Q: What are the sequences?

A: The target is a reverse transcriptase zinc-binding domain-containing protein from Brachypodium distachyon, possibly just one domain of it: MAHYPRKDLGDFANYKGRIKVRTVLKKQQILATDECPFGCTASESPTHLALECSCSRLVFQMLGIDVVGVRQIDDLFIHEKTLIAQNKVAACEVVTVAVLWNIWLARNRKVFDDQIISVPMVVRQCSETLKLWCHRLKSKEKLAAQKWLEDWPS

The starting design is a 93-residue minibinder: DREKASKEFEEAAKKLIEAIASESSDYLKKTAEELLKYAKENEGLGFDEEMFKATKEMLRKRFKGGPDPDALEEIEKRLEAVYEASKELKESR

Q: Where do they meet?

A: Binder helix 2 lies along the target's helix bearing S54, R57, L58 and Q61, and reaches the loop around D66. Binder helix 3 covers target M62, P120, R124 and the tail around P153. Every structure and binding verdict here comes from computation, with nothing measured. Each candidate is compared with its parent, the best design so far.

Q: The first candidate has Y to V at position 27, E to Y at 34, K to F at 37 and M to W at 51. Is it worth pursuing for binding?

A: No, it is predicted to bind far worse, with no reliable pose. In the parent, Y27 hydrogen-bonds to the target's backbone, E34 pairs with target R57, K37 sits near that same arginine, and M51 nestles against target L58, M62, V119 and P120. With all these disturbed, no single substitution can be blamed.

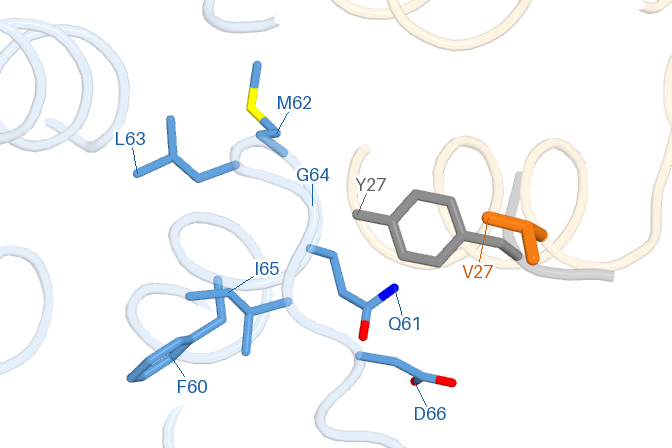
Y to V at 27, overlaid on the parent's pose near target Q61, G64 and D66, with the old side chain gray, the new orange and target residues blue. Here and below, any dashes link polar atoms that lie close in one sampled model; the text goes by what most predictions agree on, which may be fewer bonds.

Q: Does K to E at position 14 compromise binding?

A: No, it is predicted to roughly match the parent, which stays. Neither side chain on helix 1 makes lasting contact with the target, which probably explains why reversing the charge matters so little.

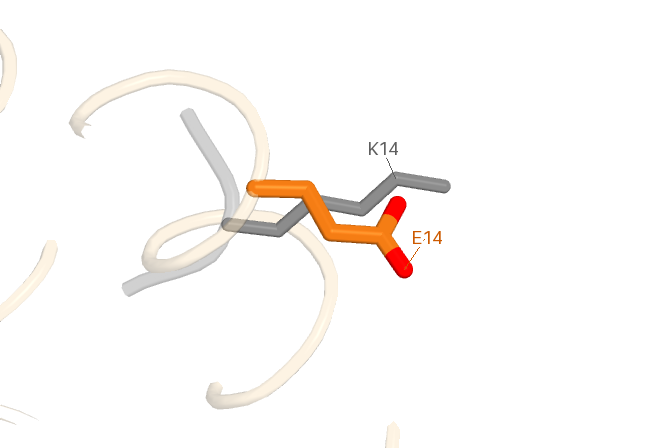
K to E at 14, with no target residue near enough to draw.

Q: Is E to V at position 34 likely to strengthen binding?

A: No, it probably weakens it greatly, and no dependable pose emerges. The parent's glutamate rests against target R57 and Q61 and forms a salt bridge with the arginine. Valine is short, uncharged and less suited to a helix, so losing that bridge is a plausible cause.

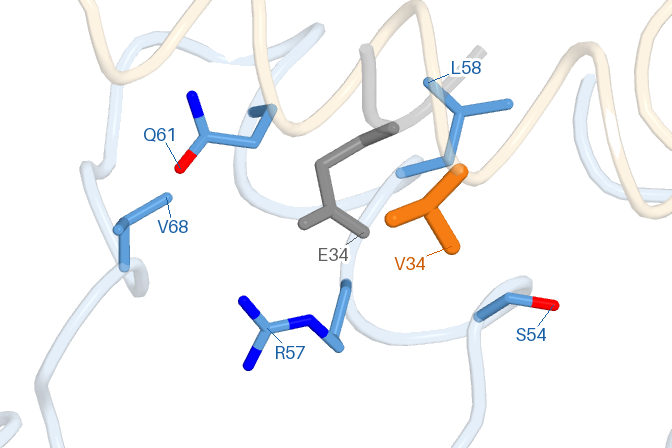
E to V at 34, overlaid on the parent's pose beside target R57 and Q61.

Q: Is Y to D at position 38 worth pursuing?

A: No, predicted binding is much poorer and the placement uncertain. The parent's ring covers target C55, L58 and V119. Aspartate would put a small, charged group on this nonpolar patch, where shedding its water is presumably costly.

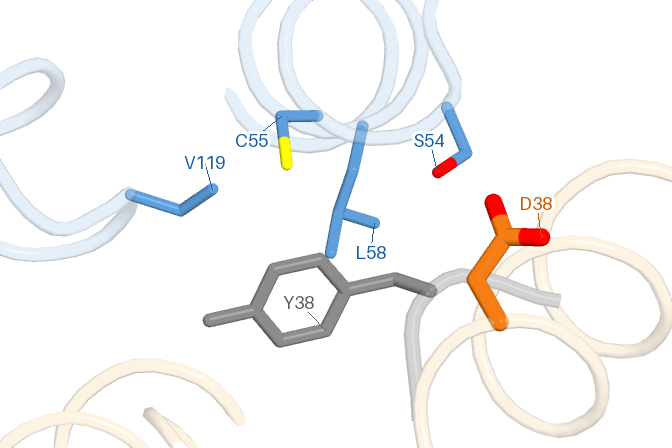
Y to D at 38, overlaid on the parent's pose by target C55, L58 and V119.

Q: Does Y to F at position 27 compromise binding?

A: No, it is a large predicted improvement and becomes the parent. Tyrosine lies against target Q61, G64 and D66, hydrogen-bonding to the backbone of the first two. Phenylalanine gives up those bonds, keeps the packing and adds target I65. The loop seems to suit a plain ring, perhaps because a partly buried hydroxyl costs more than its bonds repay.

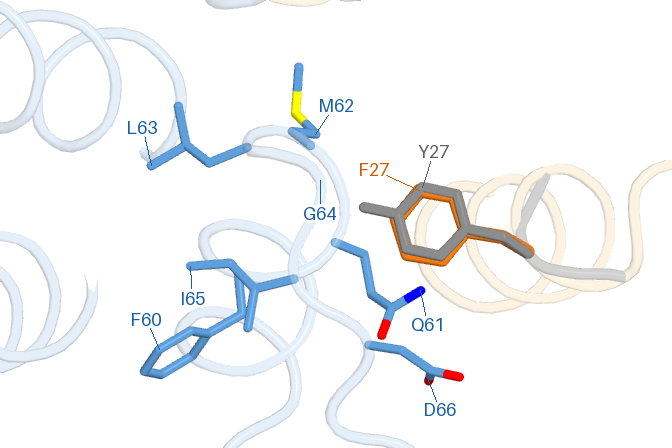
Y to F at 27 beside target Q61, G64, I65 and D66.

Q: Are F to N at 27, K to L at 30, L to Y at 35 and E to L at 57 likely to strengthen binding?

A: No, together they probably weaken it severely, leaving no trustworthy pose. They remove the F27 ring, K30's salt bridge to target D66 and E57's hydrogen bonds to target S154, while enlarging the side chain against target L58. Their separate effects are unknown.

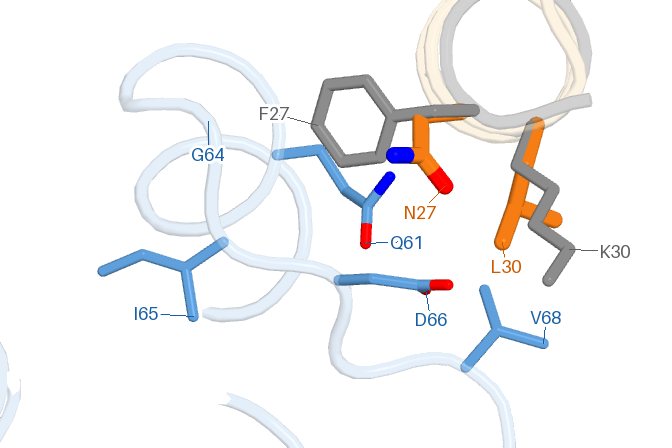
F to N at 27 and K to L at 30, overlaid on the parent's pose near target Q61, D66 and V68.

Q: Is a candidate with Y to F at 38, E to L at 41, K to V at 61 and R to E at 62 worth pursuing?

A: No, it is expected to bind far worse and cannot be placed with confidence. Position 38 keeps a ring, but leucine cannot replace E41's hydrogen bond to target S54. The parent's K61 and R62 also bond to the target's backbone, at W152 and at M62 and D151 respectively. Losing these polar links may be the trouble.

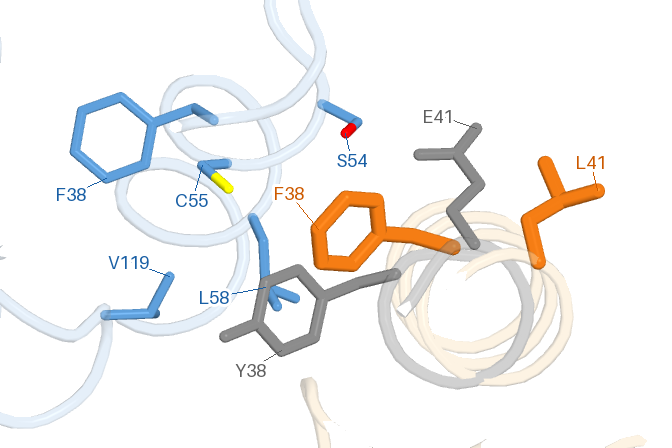
Y to F at 38 and E to L at 41, overlaid on the parent's pose near target S54, C55 and L58.

Q: Does M to F at position 58 compromise binding?

A: Yes, heavily, by prediction. The methionine rests on target M62, whereas phenylalanine only grazes target V97 in a shifted pose. Binder M51 also loses target M62, and binder R62 loses its bond to target D151. The rigid ring apparently fits poorly among this parent's side chains.

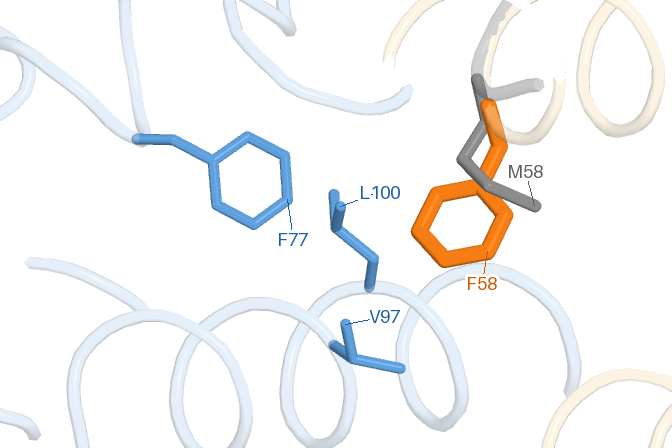
M to F at 58, with the old binder overlaid on the new pose near target F77, V97 and L100.

Q: Are L to Q at 35 and E to A at 50 likely to strengthen binding?

A: No, they probably weaken it sharply, and the pose is unresolved. Glutamine brings a polar group to where L35 meets target L58. Alanine gives up E50's salt bridge to target R124 and has less to lay against P120. Either could be responsible.

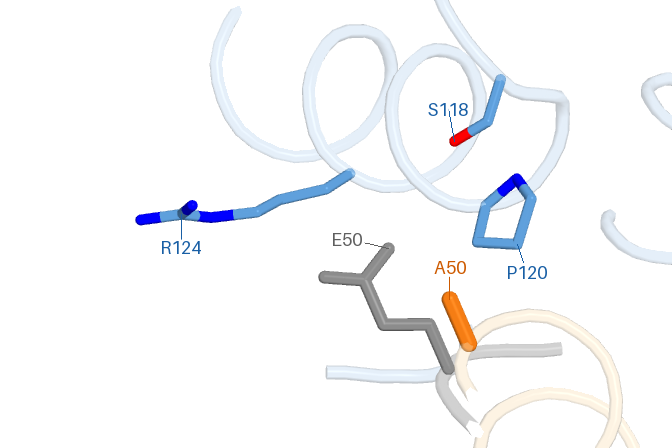
E to A at 50 near target P120 and R124.

Q: Is N to R at 42 with A to L at 54 worth pursuing?

A: Yes, it is predicted to bind better, and both carry forward. Position 42 goes from no stable contact to brushing target F38, G39, C40 and C55. Alanine 54 hardly reaches the target, while leucine settles against its M62, P120, V123 and P153, although binder M51 loses M62. Filling that nonpolar hollow is an appealing explanation, but neither substitution appears alone.

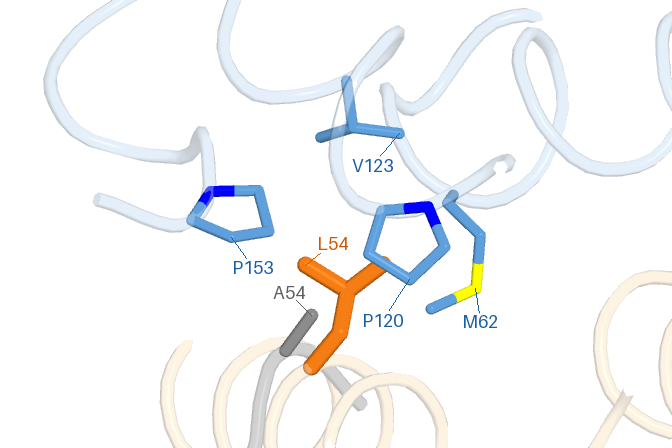
A to L at 54 among target M62, P120, V123 and P153.

Q: Do F to M at 27, E to W at 41, R to Q at 42 and K to E at 61 compromise binding?

A: Yes, the predicted loss is large. M27 keeps the ring's partners, and W41 trades the bond to target S54 for packing on C40. Q42 merely skims target F38. E61 loses the backbone bond to target W152 and hardly meets the tail, perhaps repelled by its E150 and D151. A new bond from binder R62 to target Q61 evidently does not compensate.

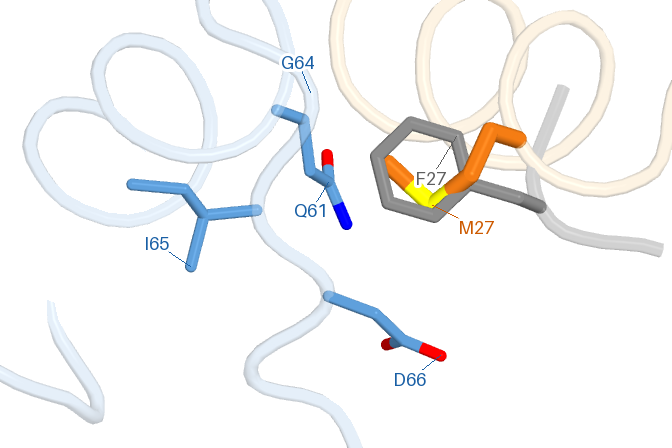
F to M at 27 against target Q61, G64, I65 and D66.

Q: Are K to R at 30, R to N at 42, E to Q at 57 and G to K at 66 likely to strengthen binding?

A: No, they are probably neutral, so the parent stays. R30 preserves the salt bridge to target D66, Q57 keeps target P153 and a backbone bond to S154, and position 66 stays clear of the target. N42 makes only glancing contact. Undoing the arginine without a net cost hints that L54 matters more, though the other substitutions could mask a loss.

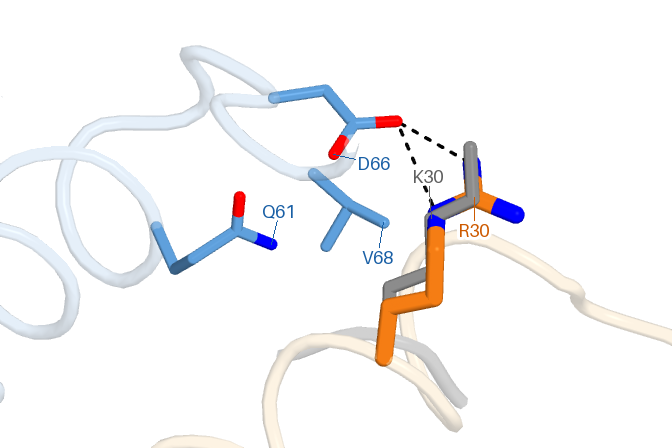
K to R at 30 near target Q61, D66 and V68.

Q: Is a candidate with E to Y at 34, E to D at 50, L to E at 54 and K to I at 61 worth pursuing?

A: No, computed binding falls a long way, with no credible pose. It removes the charge facing target R57, shortens the acid reaching R124, puts a charge in the hollow by V123 and drops the lysine that bonds to W152. Any of these might hurt.

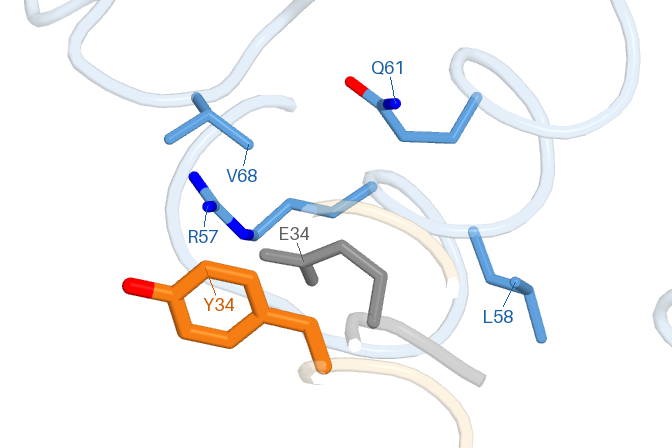
E to Y at 34, overlaid on the parent's pose beside target R57 and Q61.

Q: Do K to E at 61 and R to M at 62 compromise binding?

A: Yes, badly, according to the prediction, which finds no convincing pose. The parent's two basic side chains bond to the backbone of target W152 and M62. Neither replacement can donate such a bond, and glutamate brings negative charge toward target E150 and D151.

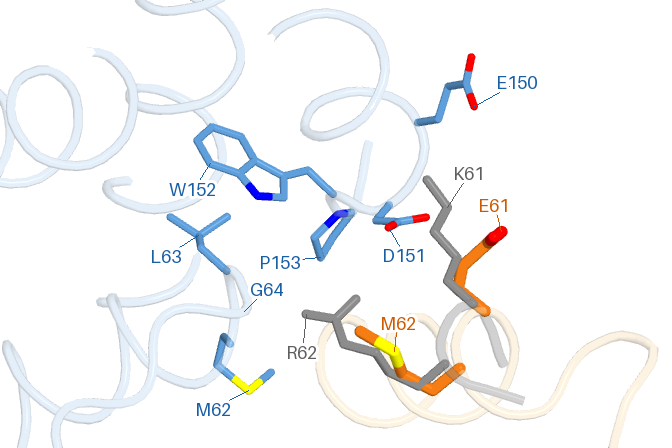
K to E at 61 and R to M at 62, overlaid on the parent's pose near target M62, D151 and W152.

Q: Are K to S at 30, Y to H at 38, E to N at 57 and M to F at 58 likely to strengthen binding?

A: Yes, likely, and this becomes the parent. S30 exchanges the salt bridge to target D66 for a hydrogen bond to Q61. H38 keeps target C55 and L58 but loses V119, and N57 keeps P153 but releases S154. F58 now contacts both target M62 and P153, while binder K61 moves its backbone bond from target W152 to E150. Phenylalanine 58 alone fares badly in an earlier parent, so its fit may depend on neighbors such as L54 and N57. No one substitution earns the credit.

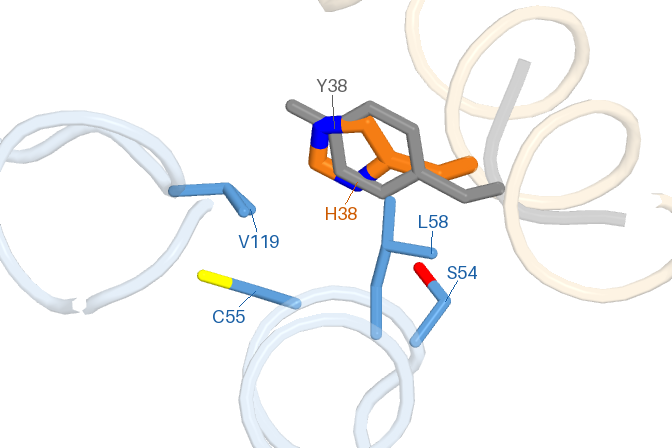
Y to H at 38 near target S54, C55, L58 and V119.

Q: Which design is best overall?

A: That last candidate, which has a confidently modelled interface and is predicted to bind far better than the start. It carries F27, S30, H38, R42, L54, N57 and F58: DREKASKEFEEAAKKLIEAIASESSDFLKSTAEELLKHAKEREGLGFDEEMFKLTKNFLRKRFKGGPDPDALEEIEKRLEAVYEASKELKESR

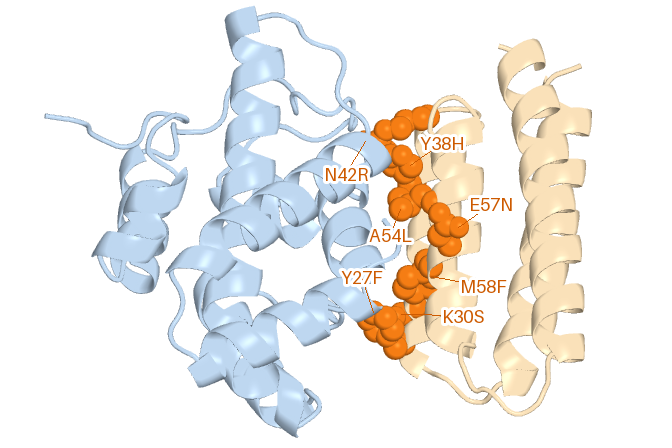
The final complex, with the target pale blue, the binder pale orange and side chains that differ from the start as orange spheres.

Q: What does this target want from a binder?

A: The predictions favor a nonpolar center with polar links around it. Single substitutions give the firmest lessons: phenylalanine at binder position 27 against the target's G64 loop, glutamate at 34 facing target R57, and a ring rather than aspartate at 38 over target C55 and L58.

Grouped substitutions suggest keeping binder L35 and M51 on target L58, and leucine at 54 between target M62 and P153. They also favor binder E41 by target S54, E50 by target R124, and K61 by the acidic tail. Binder positions 30, 42 and 57 accept several polar side chains.

The predictions argue against charges on the nonpolar patches, losing the acids that face the target's arginines, and adding bulk at binder position 58 without regard to its neighbors.